The binder covers a mostly helical surface of a PIN domain-containing protein from Microcystis, where acidic and polar side chains mix with leucines and short loops. The binder is a nanobody, with loops CDR1, CDR2 and CDR3, and both chains are numbered sequentially rather than by an antibody scheme.

Target: MTNTFICVDSSFIVRLTTVEPSVTMYSQLWQKWMTEENLVIAPTLLCYEVTNVFYRLKKAGQILETEAQTLLTEVLDLPIQFHGDHYLHYQAIEISQTLNLPATYDAHYLVLAQRFQANLYTSDKRLFNSVKSSLSWVHLVEV

Starting binder: DVQLVESGGGLVQPGGSLRLSCAASESTFYLLNIAWYRQGPGEQRELVAVISIWGRTRYADSVKGRFTISRDNAKNMVYLLMSNLRPEDTAVYYCNRLGGRPWGQGTQVTVSS

Structure prediction before any mutation:
């Protein structure tokens, strides 16, 4: 049975949109999902996190201001279905308690993916390692 | 990994046209967002045009309506068609992935009578 929903976090999206040569696997995965007509989902939190990442890269002198604005526009124009309902937040607290997580930010991605029975793709080793023994549908994409 | 080589620069009169090319040696080129940049004498580098892996294009205000970026993934090429050139377009032009460092050698464009 093909999974019709794919969840992604900000770590994946930042890698996808910065497109360093060593990370083209993110573009390959994305193109595969589009070809297979999978629906990509994320919490609205993703937008805040990505905005902050590009701002910090610009502030640190690693990218131009115009590059930061262009990268942000690329993310906001991606075909991602965003979710931010009240219930999501209560579920995030609940799963954080169950898994003994140090904070609830990552939990928003976990509960959204669980709600849609989606695989979650991340490049965040900390997130992956914290849930890999409990949640088989969380996948680490490494460089 | 992916090496990008600029070409097609030269001397052109104001109002003229020139097409720059950005070539890659690797078959994964189609997986990159490609940008053209320029740097005039004593100026900071400027992002000129971007083409995404999905084909969407964006331009600096200074070149909108005059420059067209395009890509041919079968040939691993990105082009910048520059029309109605002005003396202020004089610069070294570079291509790279969006946000990429370091820049290559570039190709000189000189617009003068």
């Amino acid at each position: 049975m093909t999974n019709t929903f794919i969840c992604v976090d900000s770590s994946f999206i930042v890698r996808l949109t910065t497109v360093e040569p060593s990370v083209t696997m993110y573009s390959q995965l994305w193109q595969k999902w589009m070809t297979e007509e999978n629906l990509v989902i994320a919490p609205t939190l993703l937008c805040y996190e990505v905005t902050n990442v590009f701002y910090r890269l610009k502030k640190a002198g690693q990218i131009l201001e115009t590059e930061a604005q262009t990268l942000l526009t690329e993310v906001l124009d991606l075909p991602i279905q965003f979710h931010g309902d009240h219930y999501l937040h209560y579920q995030a607290i609940e799963i954080s308690q169950t898994l003994n997580l140090p904070a609830t930010y990552d939990a928003h991605y976990l509960v959204l993916a669980q709600r849609f029975q989606a695989n979650l793709y991340t490049s965040d080793k900390r997130l992956f390692n914290s849930v890999k023994s409990s949640l088989s549908w969380v996948h680490l994409v490494e460089v | 990994d992916v090496q990008l080589v600029e070409s097609g620069g030269g001397l052109v009169q104001p109002g003229g046209s020139l097409r720059l090319s950005c070539a890659a040696s690797e078959s994964t080129f189609y997986l990159l967002n490609i940008a053209w940049y320029r740097q005039g004498p004593g100026e900071q580098r400027e992002l000129v045009a971007v083409i995404s892996i999905w084909g969407r294009t964006r331009y600096a205000d200074s070149v909108k309506g005059r420059f067209t970026i395009s890509r041919d993934n079968a040939k691993n090429m990105v082009y910048l068609l520059m029309s109605n050139l002005r003396p202020e377009d004089t610069a070294v032009y570079y291509c790279n992935r969006l946000g990429g460092r370091p820049w290559g050698q570039g190709t000189q464009v000189t617009v003068s009578s």

Nothing here is measured: all structures and binding effects are computational predictions. Each variant carries binder mutations and is compared with the reference, the best design so far.

## Variant 1

Problem: What does I53->M + G99->A do?

Solution: Predicted affinity increases, and this becomes the reference. In CDR2, M53 packs against target S27, which isoleucine only grazed. In CDR3, A99 adds a methyl group near target I63, E67 and L71. Either may improve the fit.

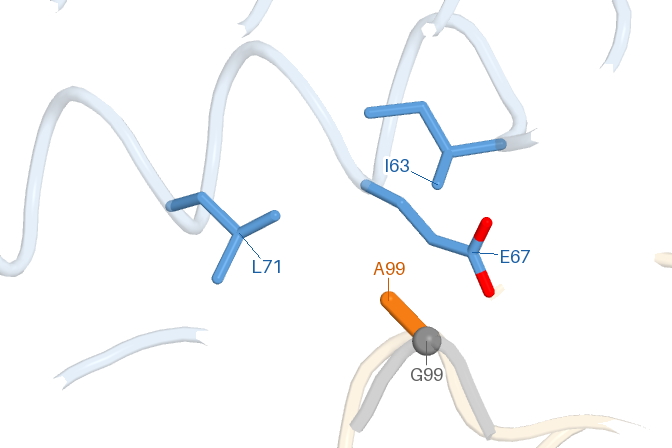
G99->A beside target I63, E67 and L71, with the old side chain gray, the new one orange and target residues blue. Each close-up shows one of several predicted models, with close polar atoms joined by dashes; the text follows the consensus of the predictions, so the two can differ.

## Variant 2

Problem: How does Y30->N + S52->H fare?

Solution: It is a poorer predicted binder. CDR1 position 30 brushes target Q31 before and after. In CDR2, H52 packs and hydrogen-bonds with target E74, which serine hardly reached, so the contacts leave the decline unexplained.

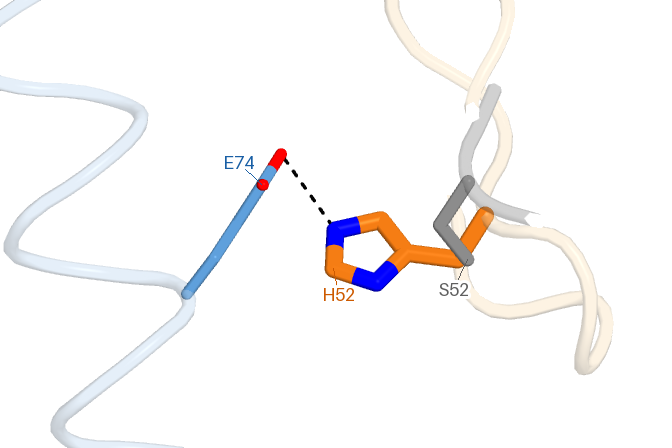
S52->H beside target E74.

## Variant 3

Problem: What follows from Y30->I + L98->Y + R101->Y?

Solution: Predicted affinity decreases sharply, and no reliable binding arrangement emerges. In the reference's CDR3, L98 rests on target T70 and L71, and R101 forms a salt bridge with target E67. Tyrosine may fit the first site badly and lacks the charge for the second.

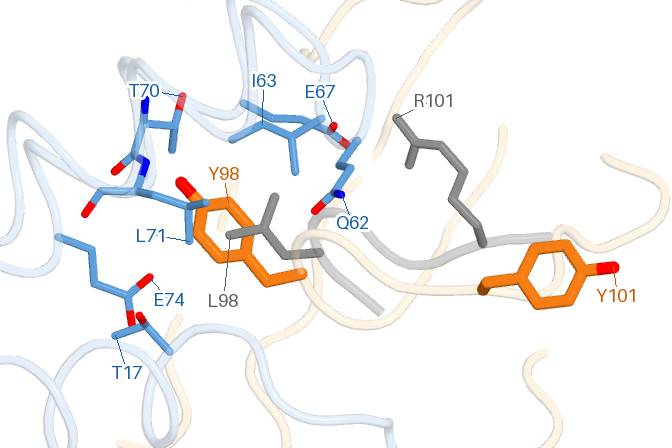
L98->Y + R101->Y with target E67, T70 and L71.

## Variant 4

Problem: Does T28->I + A99->G help or hurt?

Solution: Predicted affinity decreases. CDR1 residue 28 shifts its packing from target T24 to P21, while G99 loses alanine's light touch on target L71. Either the shift or the more flexible glycine could be responsible.

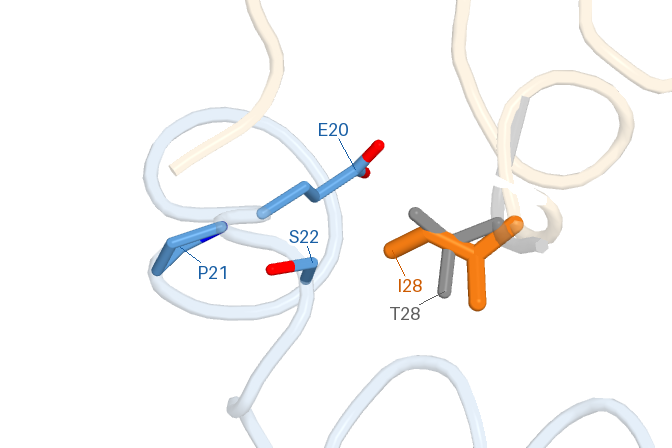
T28->I near target E20, P21 and S22, with the old binder laid onto the new pose.

## Variant 5

Problem: What is the effect of Y30->H + R56->M?

Solution: Predicted affinity is essentially unchanged, and the reference stays. H30 skims target Q31 as tyrosine did. In CDR2, M56 gives up the salt bridge to target E74 and only grazes D77, suggesting that this bridge is dispensable.

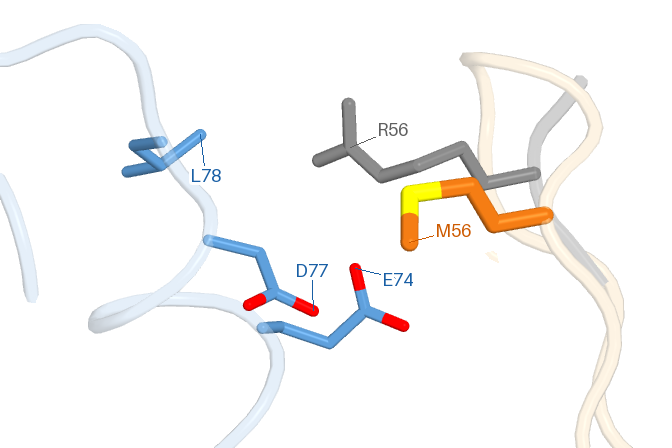
R56->M near target E74, D77 and L78.

## Variant 6

Problem: How does L31->M + S52->G + R101->Y compare?

Solution: The result is a poorer predicted binder. In CDR1, L31 lay across target T24, S27 and Q28, whereas M31 keeps only S27. G52 stays marginal, and Y101 cannot replace the salt bridge to target E67. Binder R56 also loses its bridge to target E74. New packing by binder Y30 and N33 apparently fails to compensate.

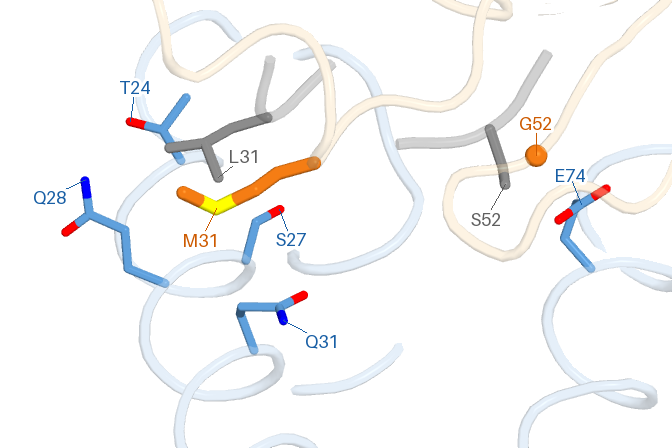
L31->M + S52->G with target T24, S27, Q28 and E74.

## Variant 7

Problem: What happens with L31->F + L32->K + L98->A?

Solution: Predicted affinity decreases steeply, with no trustworthy model of the complex. The replaced leucines packed on target T24, S27 and Q28 (binder position 31), V19 (32), and T70 and L71 (98). Burying a charge or leaving a cavity could each be costly.

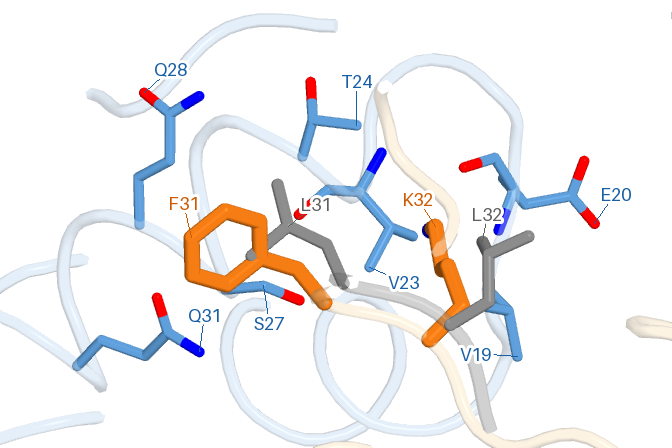
L31->F + L32->K near target V19, T24, S27 and Q28, with the variant laid onto the earlier design's pose.

## Variant 8

Problem: What does N33->I + R56->K change?

Solution: This is a better predicted binder and the new reference. In CDR1, N33 scarcely met target T17, while I33 packs on target E74. K56 moves the salt bridge from target E74 to D77. Added packing or a better-placed charge may explain the gain.

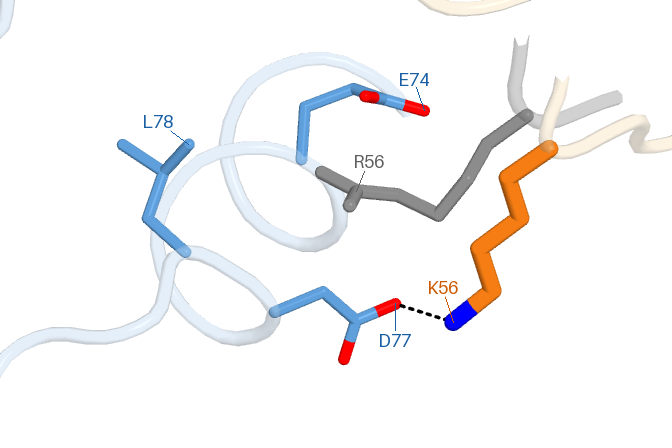
R56->K with target E74, D77 and L78.

## Variant 9

Problem: How does I33->E + G100->V perform?

Solution: It is a much poorer predicted binder, with no dependable placement on the target. Glutamate would sit where I33 packed against target E74, inviting repulsion. Valine may also strain CDR3, where G100 lay near target V19.

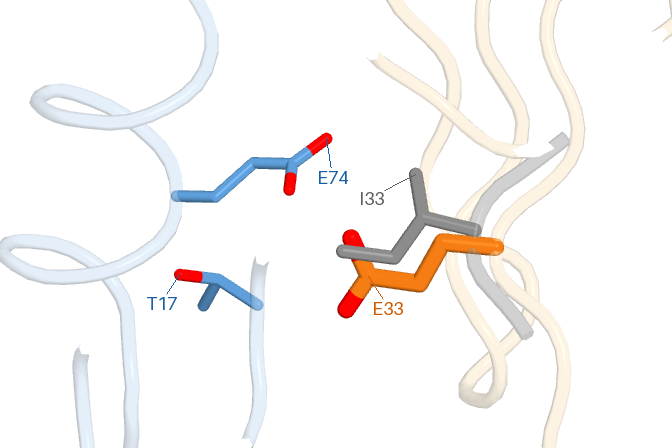
I33->E near target T17 and E74.

## Variant 10

Problem: What comes of T28->V + F29->I?

Solution: Predicted affinity increases, so the reference moves here. V28 brushes target P21 instead of T24 and Q28, and position 29 makes no lasting contact with either side chain. Binder V2, L31 and I33 gain packing on target P21, T24 and T17, respectively, so CDR1 may be settling better.

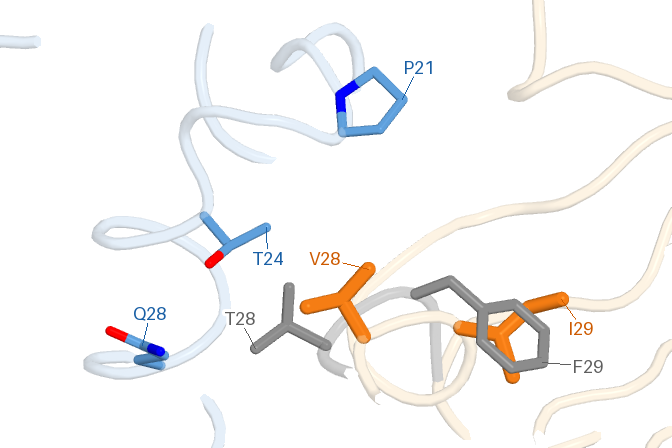
T28->V + F29->I near target P21, T24 and Q28.

## Variant 11

Problem: Where does L31->K + R58->Y lead?

Solution: Predicted affinity decreases greatly. K31 keeps target T24 but loses packing on S27 and Q28 and the backbone hydrogen bond to S27. In CDR2, R58 packed on target T73 and bridged E74 and D77; uncharged Y58 merely grazes T70. Both losses probably matter.

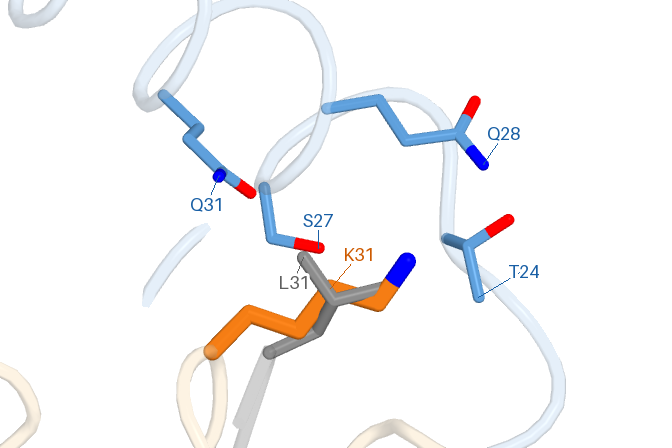
L31->K beside target T24, S27, Q28 and Q31.

## Variant 12

Problem: What about L31->F + R58->S?

Solution: This variant is a poorer predicted binder. F31 retains the backbone bond and packing at target S27 but trades T24 and Q28 for Q31. S58 holds no steady contact, probably being too short, and has no charge for target E74 and D77.

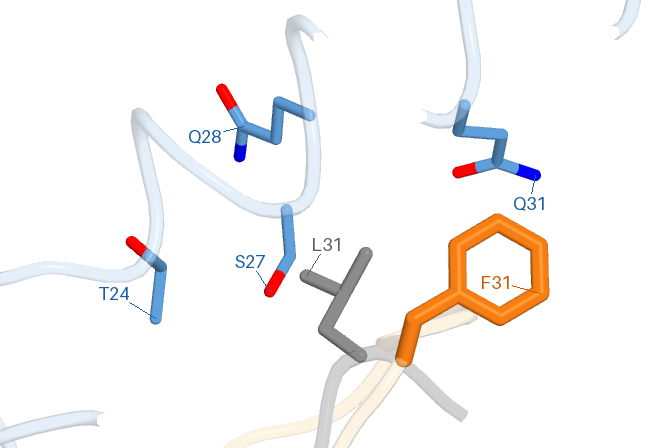
L31->F beside target T24, S27, Q28 and Q31.

## Variant 13

Problem: How does W54->F + R101->E turn out?

Solution: Predicted affinity decreases. In CDR2, F54 still packs on target W30 and adds M34. E101 loses the salt bridge to target E67 and only skims E20. Reversing a charge among acidic residues is the likelier cause, though it is not isolated.

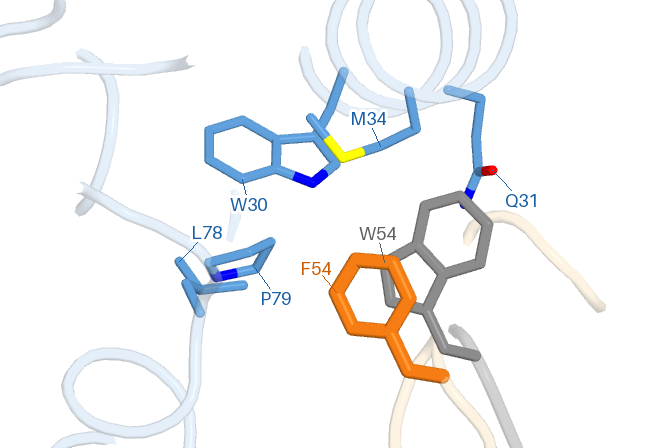
W54->F near target W30, M34 and L78.

## Variant 14

Problem: What does Y30->W + I33->K bring?

Solution: A far poorer predicted binder results. Binder W30 packs on target Q31 but loses the backbone hydrogen bond that Y30 makes in this reference. K33 keeps target T17 and bonds to the backbone of L16, yet leaves E74 rather than pairing with it. Binder M53 and R97 lose packing on target L16 and V19, so lysine may disturb its neighbours.

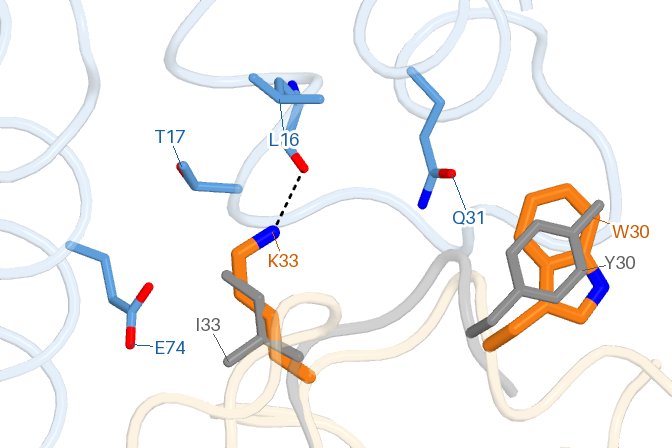
Y30->W + I33->K with target L16, T17, Q31 and E74.

## Variant 15

Problem: How does R58->I + L98->N do?

Solution: Predicted affinity decreases drastically, and the binder's position becomes uncertain. Isoleucine cannot form arginine's salt bridges to target E74 and D77, and polar asparagine probably suits the T70 and L71 patch less well than leucine.

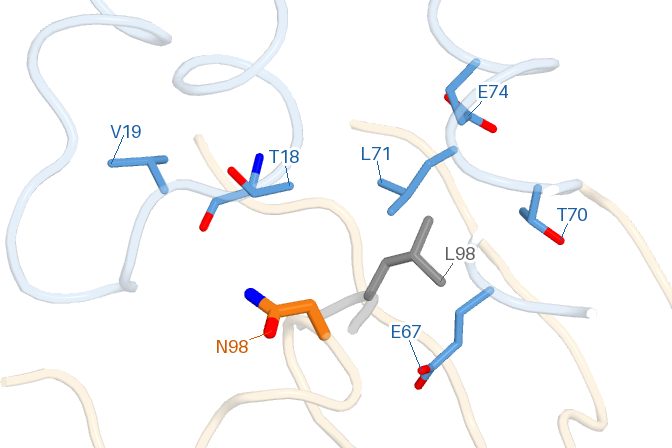
L98->N near target T70 and L71, with the variant laid onto the earlier design's pose.

## Variant 16

Problem: What results from V50->I + L98->V + R101->K?

Solution: Although chemically conservative, this is a much poorer predicted binder. In CDR2, I50 still packs on target T70, and V98 keeps T70 and L71 while adding E67. However, K101 loses the salt bridge to target E67, and binder framework L47 leaves target T66. Arginine's reach may matter as well as its charge.

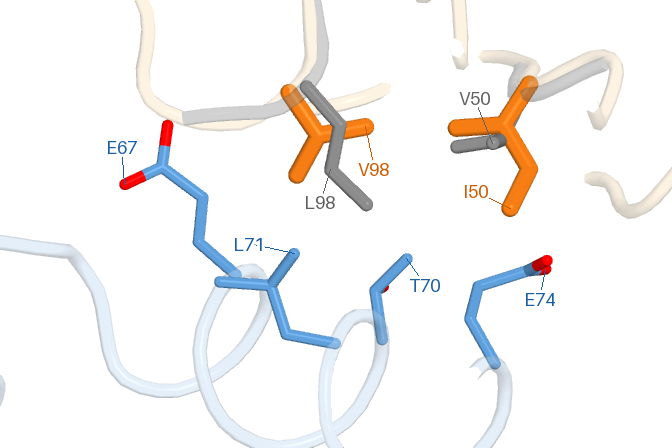
V50->I + L98->V with target E67, T70 and L71.

## Variant 17

Problem: What is the outcome of Y30->R + L31->Y + I33->T?

Solution: Predicted affinity increases, making this the reference. Y31 keeps all of leucine's contacts and adds target Q31, plausibly because its broad ring lies along the helix. R30 keeps the backbone bond to Q31 without the packing, and T33 only brushes target E74. Binder V2 and V28 gain packing on target S22 and T24, while binder R97 shifts its packing from target E20 to T18. No single mutation can take the credit.

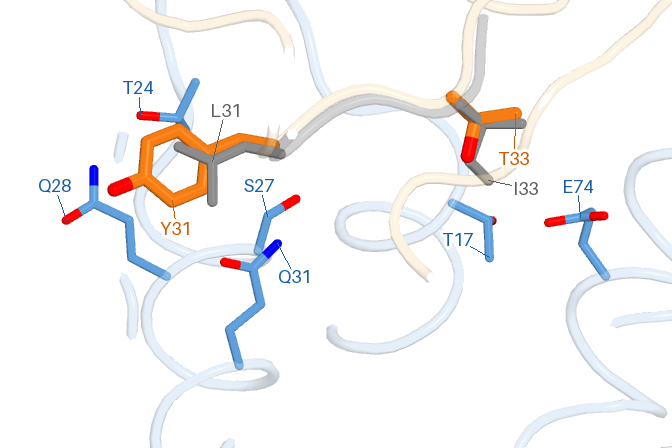
L31->Y + I33->T with target T24, S27, Q28, Q31 and E74.

## What this target wants

Variant 17 is the best overall, a far better predicted binder than the start, with a confidently modelled interface. It carries T28->V + F29->I + Y30->R + L31->Y + N33->T + I53->M + R56->K + G99->A.

Final binder: DVQLVESGGGLVQPGGSLRLSCAASESVIRYLTIAWYRQGPGEQRELVAVISMWGKTRYADSVKGRFTISRDNAKNMVYLLMSNLRPEDTAVYYCNRLAGRPWGQGTQVTVSS

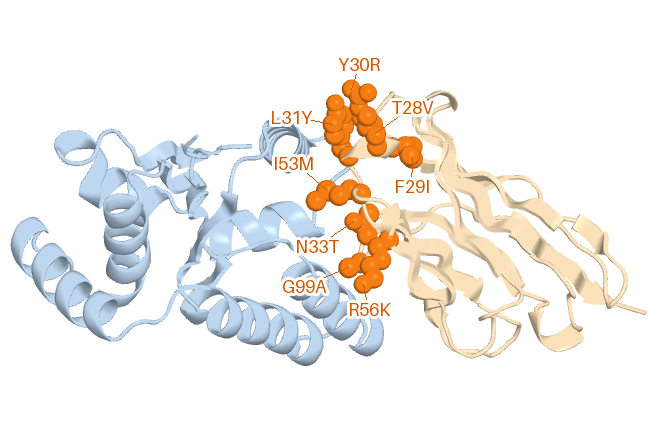
The final complex, target pale blue and binder pale orange, with side chains that differ from the start as orange spheres.

Mutations always came in groups, so preferences at single positions are inferences. The predictions favor positive binder side chains facing the target's acids: R58 at E74 and D77, R101 at E67, K56 at D77 and R97 at E20. Every variant replacing R58 or R101 is a poorer predicted binder, even with lysine at 101, whereas position 56 is more forgiving.

For packing, they favor binder L98 on target T70 and L71, and Y31 or L31 along target T24, S27 and Q28. Binder M53 on target L16 and S27, W54 on target L78, and A99 and framework Y37 on target E67 support this core. Binder position 33 appears to suit uncharged isoleucine or threonine.

The predictions argue against replacing binder L98, placing a charge at 31 or 33, or exchanging R58 or R101 for anything that loses their salt bridges.